Engineer: The target is the thiosulfate sulfurtransferase PspE from Eubacteriales: MEFETISPREIDAYLFREGYVVIDLREPREFRKLHLKGAVCIPYEQLEEGVRFLRNQILILYCERGGTSLMAARELSEKGYRVKTMIGGIQAYQGRNSESYIGGGT

The starting nanobody, numbered sequentially like the target, is: QVQLVETGGGLVQPGGSLRLSCTASGFTFIGFIMTWYRQAPGKQRELVAVIITNNGRTNYTDSVRGRFTISRDNTKNMVYLQMNSLKPEDTAVYYCNVLYGESWGQGTQVTVSS

Predicted complex (target, then binder):
Amino acid sequence: MEFETISPREIDAYLFREGYVVIDLREPREFRKLHLKGAVCIPYEQLEEGVRFLRNQILILYCERGGTSLMAARELSEKGYRVKTMIGGIQAYQGRNSESYIGGGT
Amino acid sequence: QVQLVETGGGLVQPGGSLRLSCTASGFTFIGFIMTWYRQAPGKQRELVAVIITNNGRTNYTDSVRGRFTISRDNTKNMVYLQMNSLKPEDTAVYYCNVLYGESWGQGTQVTVSS
């Protein structure tokens, strides 16, 4: 099954969109430092278990630099999930929809 | 270090209700999938309910669907399990955790007996 790649400019369209779940594949420590608003943290090692609860959702994956999320998108697509991956990971994101849980706010 | 505290367990008659609560220190629940598990004597720990804290979507194991409700309060960093129509087979220690969490709290005992 094929999967789609998306650019960092495109991810904002999915962050709060019904029917879509944006998934940060990094570890919780990195997620808390900086992540995309609306994303759910599911570390790659737990991804297969975690996505079972996301049936009928289109999954948008990202990681730090895009490599892990590309590999994960291929793996999940082969298992029948509808999936997209963000090229360049969060490092390439230049929009306004990032946040931190440790940087000084509630 | 993430620390999880479960409360609200107790002894209840069949058909009764209990509400479990889960809090954490050193960790913010928003952005994670939170779970309730249970472990009956002599059995493996089993998943009971999950909630995606960002949007509130839930799922349940079949044996509790329609009787249990997981919910959260992001402003209080709390997750709850409302358990209605309790049955003896619900007797277990109940634990909360993130879906992939490796550290466990002490749990809270739920005993359903006449």

Analyst: Structures and binding changes here are computed, not measured, and reflect how a prediction model rates each variant's interface.

Engineer: The first step changes the nanobody's Asn54 to His and Tyr100 to Val. What happens?

Analyst: The pair ranks lower, so the start remains the running best. In CDR2, Asn54 hydrogen-bonds to the backbone of target Gly38 and Ala39, whereas His only rests against Gly38. In CDR3, Val keeps Tyr100's contact with target Pro43 and Gln46 but misses Pro28. Either loss could be responsible.

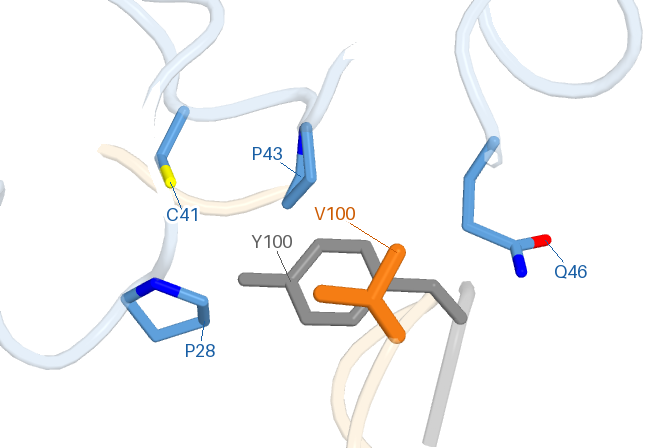
Tyr100 to Val near target Pro28, Pro43 and Gln46, with the old side chain gray, the new orange and the target blue. These views use one predicted model apiece and draw its polar contacts as dashes; the text follows the consensus of the predictions, so the two can differ.

Engineer: What about Asn54 to Ala alone?

Analyst: That is expected to reduce affinity and is dropped. Ala just grazes target Gly38, so it probably gives up the amide's hydrogen bonding with little in return.

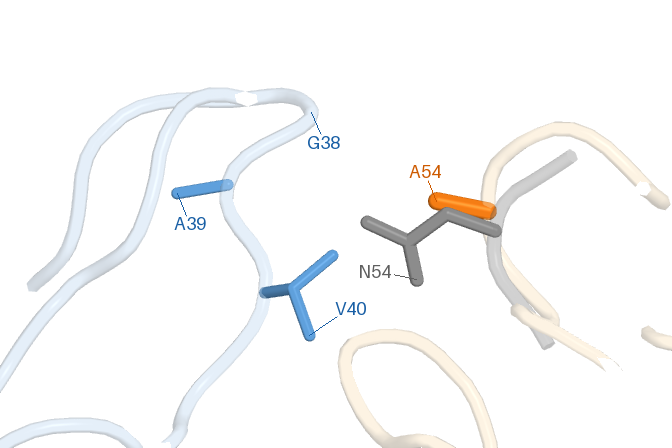
Asn54 to Ala beside target Gly38, Ala39 and Val40.

Engineer: And Gly31 to Ala, in CDR1?

Analyst: It ranks far lower and is discarded. Gly31 makes a backbone-to-backbone hydrogen bond with target Cys41, while the variant cannot be placed reliably on the target. Even a methyl group may disturb such a close approach.

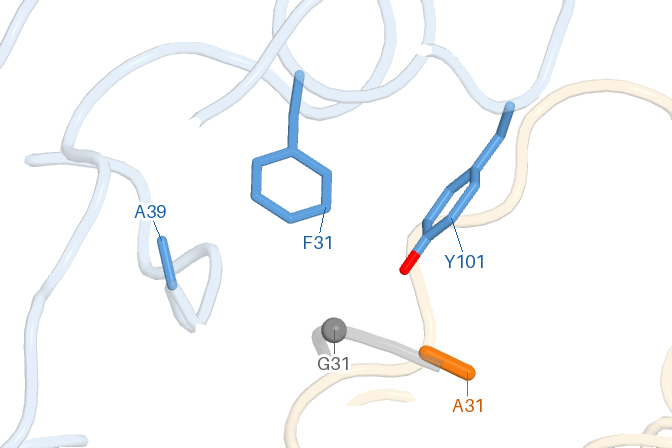
Gly31 to Ala, overlaid on the earlier pose, near target Phe31, Ala39 and Tyr101.

Engineer: How does Asn54 to Pro fare?

Analyst: Pro is expected to enhance affinity, giving a new running best. Asn's hydrogen bonding gives way to a ring lying against target Gly38 and Val40. That nonpolar fit, perhaps with a stiffer loop, may supply what Ala could not.

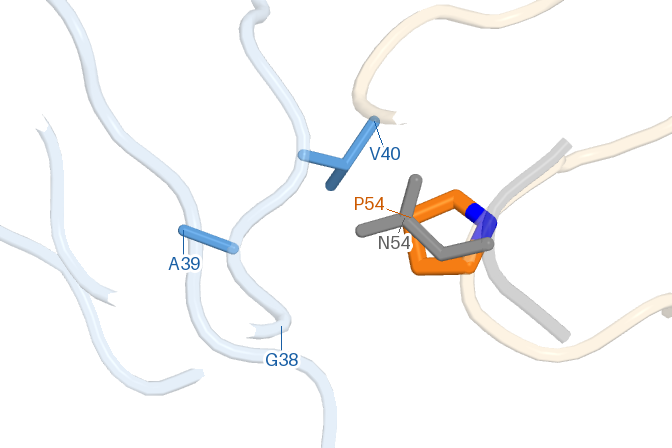
Asn54 to Pro next to target Gly38, Ala39 and Val40.

Engineer: With Pro54 in place, what does Phe32 to Tyr do?

Analyst: The design ranks lower, so Phe stays. This CDR1 ring sits against target Pro28 and Cys41, but Tyr retains only Cys41. Its hydroxyl shows no hydrogen bond to the target that might offset the loss.

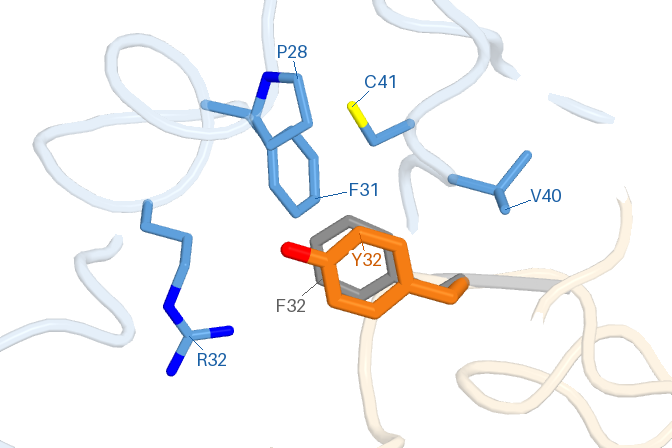
Phe32 to Tyr among target Pro28, Phe31, Arg32 and Cys41.

Engineer: Suppose Gly31 goes to Met?

Analyst: Expected affinity falls sharply, and Gly is kept. Where Gly pairs with the backbone of target Cys41, Met yields no trustworthy binding arrangement. A long side chain is presumably hard to accommodate here.

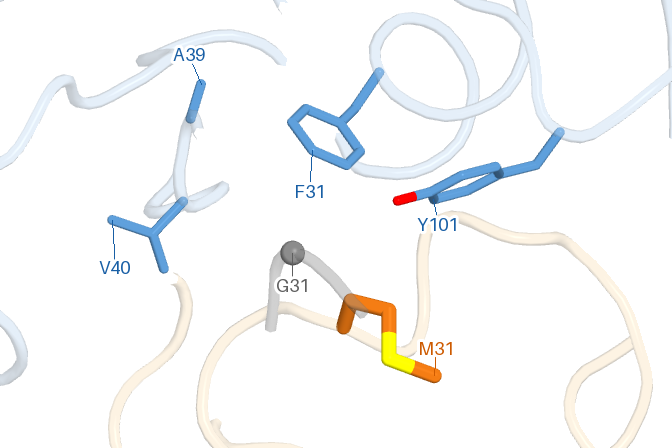
Gly31 to Met, overlaid on the earlier pose, near target Phe31, Val40 and Tyr101.

Engineer: What comes of Val50 to Phe, in CDR2?

Analyst: It ranks about level, and Val stays. Both side chains lean on target Phe53, so the larger ring seems to fit without adding anything useful.

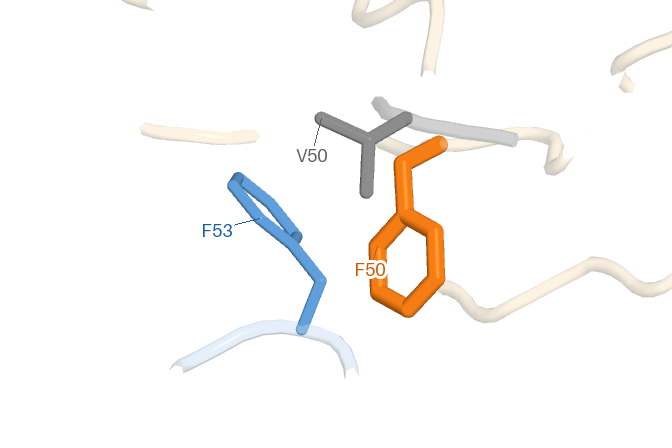
Val50 to Phe beside target Phe53.

Engineer: Now Pro54 to Phe together with Tyr100 to Leu?

Analyst: These are expected to reduce affinity greatly, and neither is retained. Pro54 lies against target Gly38 and Val40, and Tyr100 against Pro43 and Gln46, but the variant's placement is too uncertain to compare contacts or assign blame.

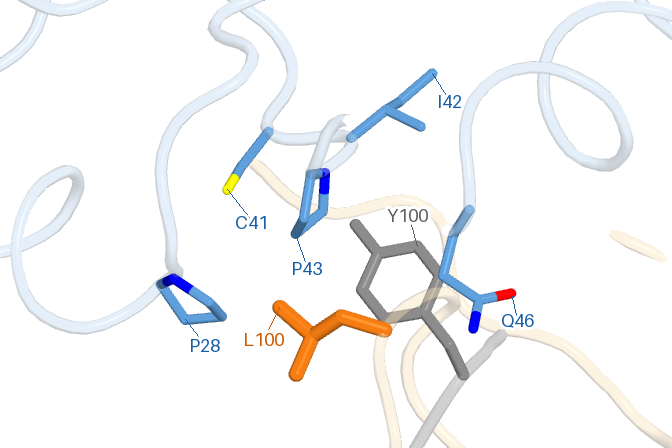
Tyr100 to Leu near target Pro28, Ile42, Pro43 and Gln46.

Engineer: How about Leu99 to Val with Tyr100 to Trp?

Analyst: This combination ranks higher and becomes the running best. Val preserves Leu's contact with target Gly50 and Phe53. Trp keeps Pro43 and Gln46, adds Pro28 and Ile42, and hydrogen-bonds to the Cys41 backbone, although the binder's Ile52 loses its hold on target Leu54. A broad indole with an NH donor plausibly suits this patch, but the changes arrive together, so neither earns sole credit.

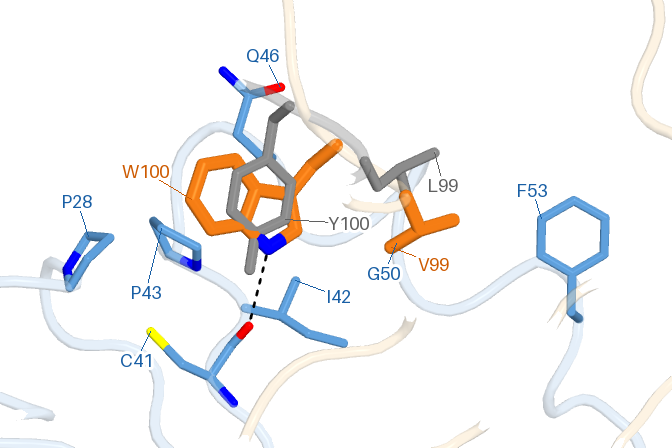
Tyr100 to Trp and Leu99 to Val with target Pro28, Cys41, Ile42, Pro43, Gly50 and Phe53.

Engineer: From there, what about Thr28 to Leu, in CDR1?

Analyst: Expected affinity hardly moves, so Thr remains. It has no consistent contact with the target, and Leu merely brushes target Arg32, Tyr101 and Ile102. The position seems too peripheral for extra hydrophobic surface to help.

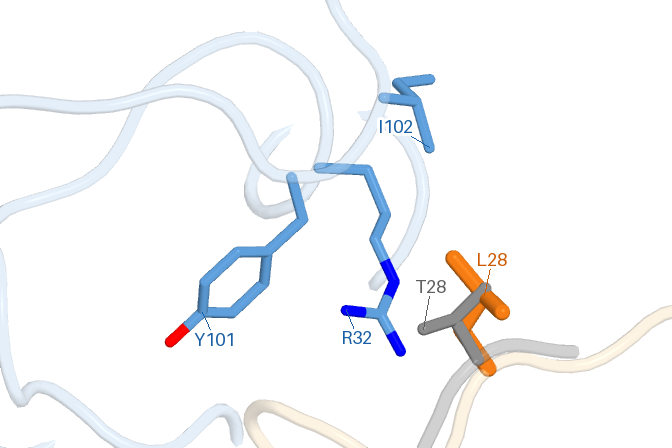
Thr28 to Leu near target Arg32, Tyr101 and Ile102.

Engineer: And Trp100 to Val?

Analyst: The ranking is much the same, and Trp is carried forward. Val touches target Pro28 and Pro43, surrendering Ile42, Gln46 and the bond to Cys41, while the binder's Arg57 loses its bond to the target's Tyr20 backbone. However, binder Phe32 gains target Phe31, and binder Ile33 gains target Ile42 and Phe53. That may compensate, and it cautions against crediting Trp alone for the earlier improvement.

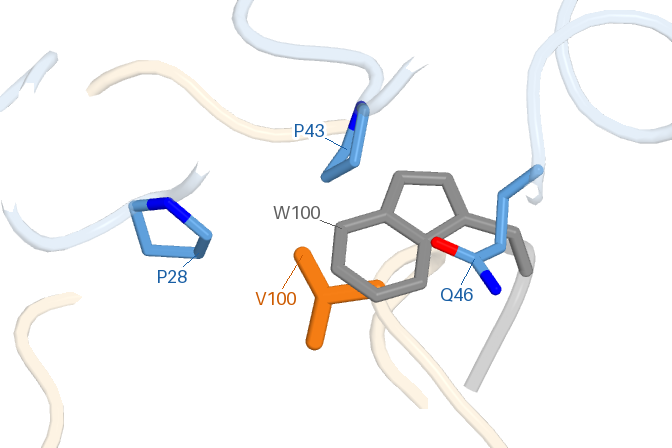
Trp100 to Val, with the old binder overlaid on the new pose, near target Pro28, Pro43 and Gln46.

Engineer: What does Ile33 to Pro do in CDR1?

Analyst: It ranks much lower and is set aside. Ile33 nestles against target Val40, whereas Pro only skims Cys41 and Ile42. The binder's Pro54 also loses Val40, and new contacts elsewhere, including binder Phe32 with target Arg32, do not rescue it. Uncovering Val40, or constraining the backbone near Gly31, could explain the drop.

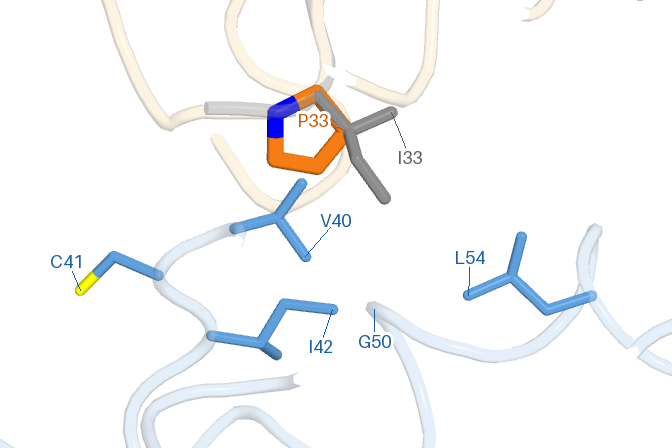
Ile33 to Pro near target Val40, Cys41, Ile42 and Leu54.

Engineer: What if Phe32 goes to Ile and Val99 to Asn?

Analyst: A large reduction in affinity is expected, so both are dropped. Ile leaves target Pro28 and Cys41 and scarcely reaches Val40. Asn trades Val's packing against target Gly50 and Phe53 for glancing contacts. The binder's Trp100 also loses Ile42 and its bond to Cys41 on the target. Despite some gains elsewhere, removing the ring or adding polarity may loosen this nonpolar cluster.

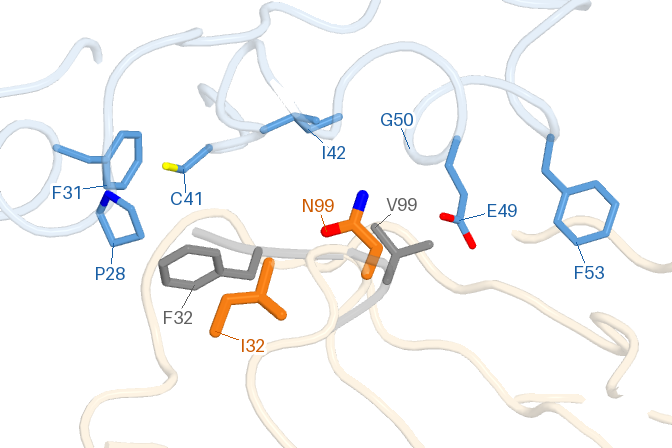
Val99 to Asn and Phe32 to Ile with target Pro28, Cys41, Ile42, Gly50 and Phe53.

Engineer: How does Phe32 to Tyr fare now that Val99 and Trp100 are present?

Analyst: Here it is expected to enhance affinity, and it joins the running best. Tyr keeps Phe's contact with target Pro28 and Cys41 and adds a hydrogen bond to target Arg32, as does the backbone of the binder's Ile30. The same change ranked lower before, so the altered CDR3 may position the ring where its hydroxyl finds a partner.

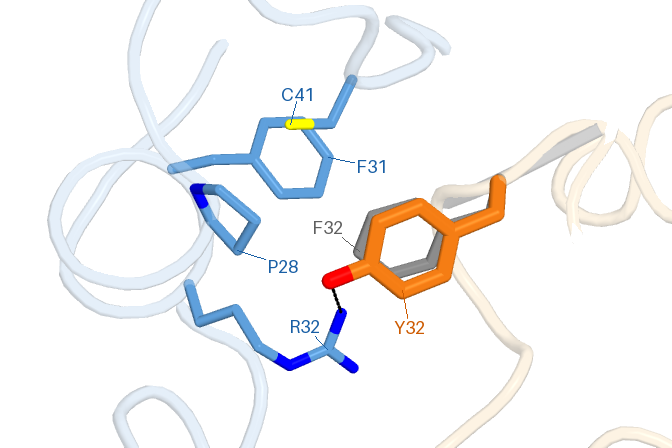
Phe32 to Tyr with target Pro28, Phe31, Arg32 and Cys41.

Engineer: On that design, what about Gly31 to Leu?

Analyst: Leu ranks far lower, and Gly stays. The backbone bond to target Cys41 survives, and Leu contacts target Phe31 and Tyr101. But the binder's Ile30 loses both its packing against Tyr101 and its bond to target Arg32. The side chain seems to fit at its neighbor's expense.

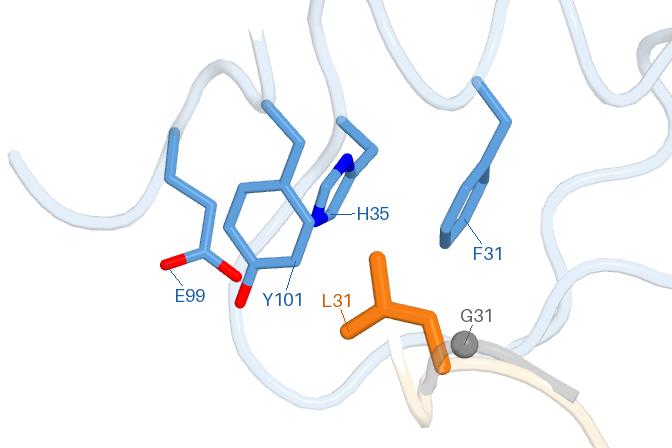
Gly31 to Leu near target Phe31, His35, Glu99 and Tyr101.

Engineer: And Val99 to His?

Analyst: That is expected to reduce affinity and is not adopted. Val rests on target Gly50, while His also reaches Phe53 and hydrogen-bonds to the Glu49 backbone. Those contacts do not explain the decline, though burying a polar ring may carry a cost.

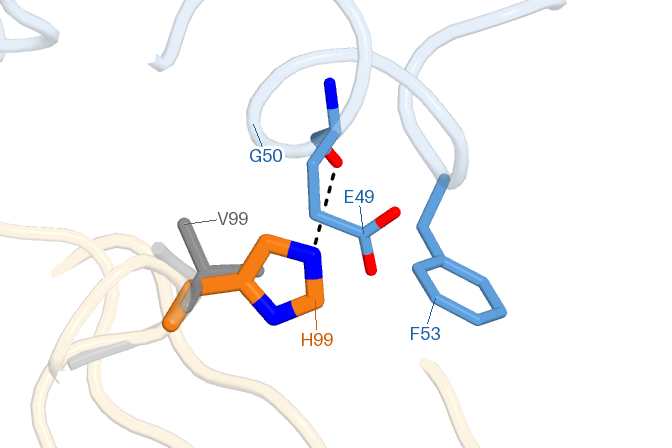
Val99 to His near target Glu49, Gly50 and Phe53.

Engineer: What happens with Gly31 to Met plus Pro54 to Asn?

Analyst: The variant ranks much lower, leaving the running best unchanged. Met retains the backbone bond to target Cys41 and contacts target Phe31, Arg32 and Tyr101, but binder Ile30 again loses its bond to Arg32. Asn bonds to the target's Gly38 backbone in place of Pro's packing against Gly38 and Val40. Earlier steps favor Gly and Pro individually, so both changes may contribute.

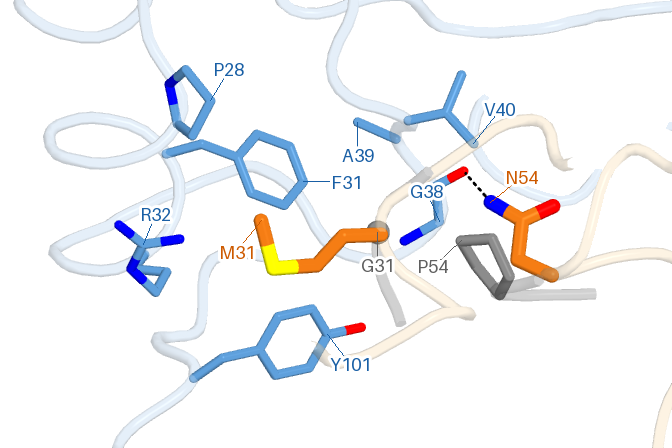
Gly31 to Met and Pro54 to Asn with target Phe31, Arg32, Gly38, Val40 and Tyr101.

Engineer: How does Val99 to Ile compare?

Analyst: Expected affinity is essentially unchanged, so Val is kept. Both touch target Gly50, and a new hydrogen bond from the binder's framework Tyr37 to target Arg52 brings no clear benefit. Either branched, nonpolar side chain appears to serve.

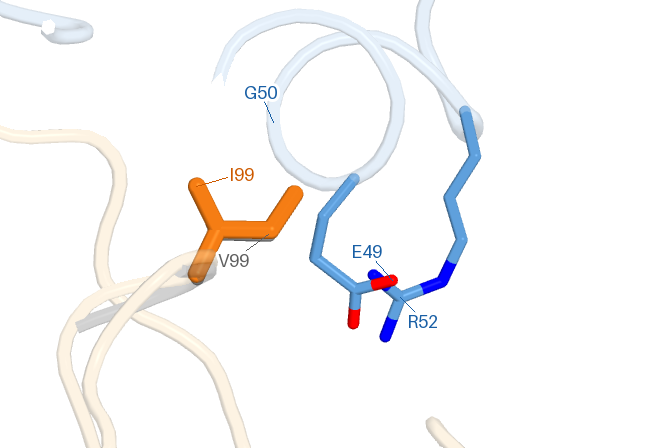
Val99 to Ile near target Glu49, Gly50 and Arg52.

Engineer: And Tyr32 to Trp with Ile52 to Asp?

Analyst: Together they rank far lower and are discarded. Trp still meets target Pro28 and Cys41 but lacks Tyr's bond to Arg32. In CDR2, Ile52 lightly touches target Val21, Val40 and Leu54, while Asp only grazes Val40, bringing charge to a hydrophobic patch. Binder Arg57 loses its bond to target Gln57 and binder Trp100 loses Pro28, though binder Asn55 gains a bond to the target's Gly38 backbone. Either change could drive the fall.

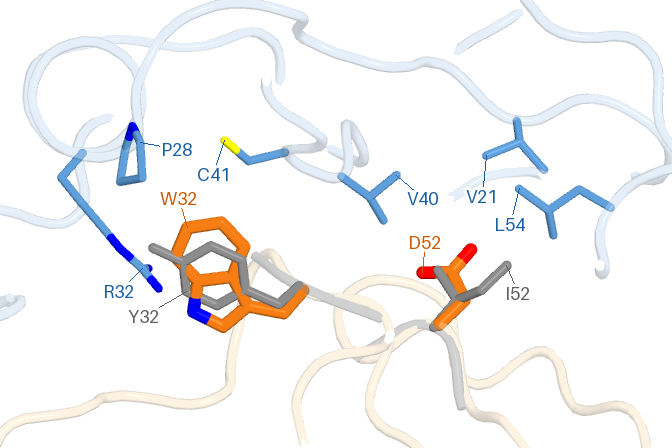
Tyr32 to Trp and Ile52 to Asp with target Val21, Pro28, Arg32, Val40 and Leu54.

Engineer: Which design is best overall?

Analyst: The one carrying Tyr32, Pro54, Val99 and Trp100. It ranks far higher than the start, with a confidently predicted interface: QVQLVETGGGLVQPGGSLRLSCTASGFTFIGYIMTWYRQAPGKQRELVAVIITPNGRTNYTDSVRGRFTISRDNTKNMVYLQMNSLKPEDTAVYYCNVVWGESWGQGTQVTVSS

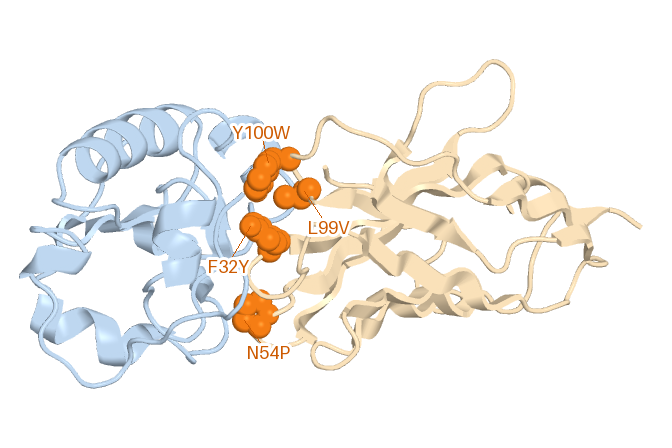
The whole final complex, with the target pale blue, the binder pale orange and side chains that differ from the start as orange spheres.

Engineer: So what does this target want from a binder?

Analyst: The predictions favor a close backbone approach to target Cys41, surrounded by nonpolar packing. In the binder's CDR1, that means Gly31 for the approach, Ile30 meeting target Arg32 and Tyr101, and Ile33 covering Val40 and Leu54. Position 32 suits an aromatic ring against target Pro28 and Cys41, with Tyr preferred once Val99 and Trp100 are present and it can bond to Arg32.

In CDR2, they favor compact Pro54 against target Gly38 and Val40. Binder Arg57 bonds to target Tyr20 and Gln57, and framework Leu47 meets Phe53, though neither is varied here. In CDR3, Val or Ile suits position 99 beside target Gly50. Trp100 spans target Pro28, Ile42, Pro43 and Gln46, although Val ranks similarly in the design just before Tyr32 is adopted.

On the binder, the predictions argue against replacing Gly31, and against Pro at 33, Ala at 54 or His at 99. Asp52, Asn99, Ile32, Trp32, His54 and Phe54 are also suspect, but appear only in paired changes. Extra bulk at 28 or 50 brings no predicted gain, so added contact alone is a poor guide.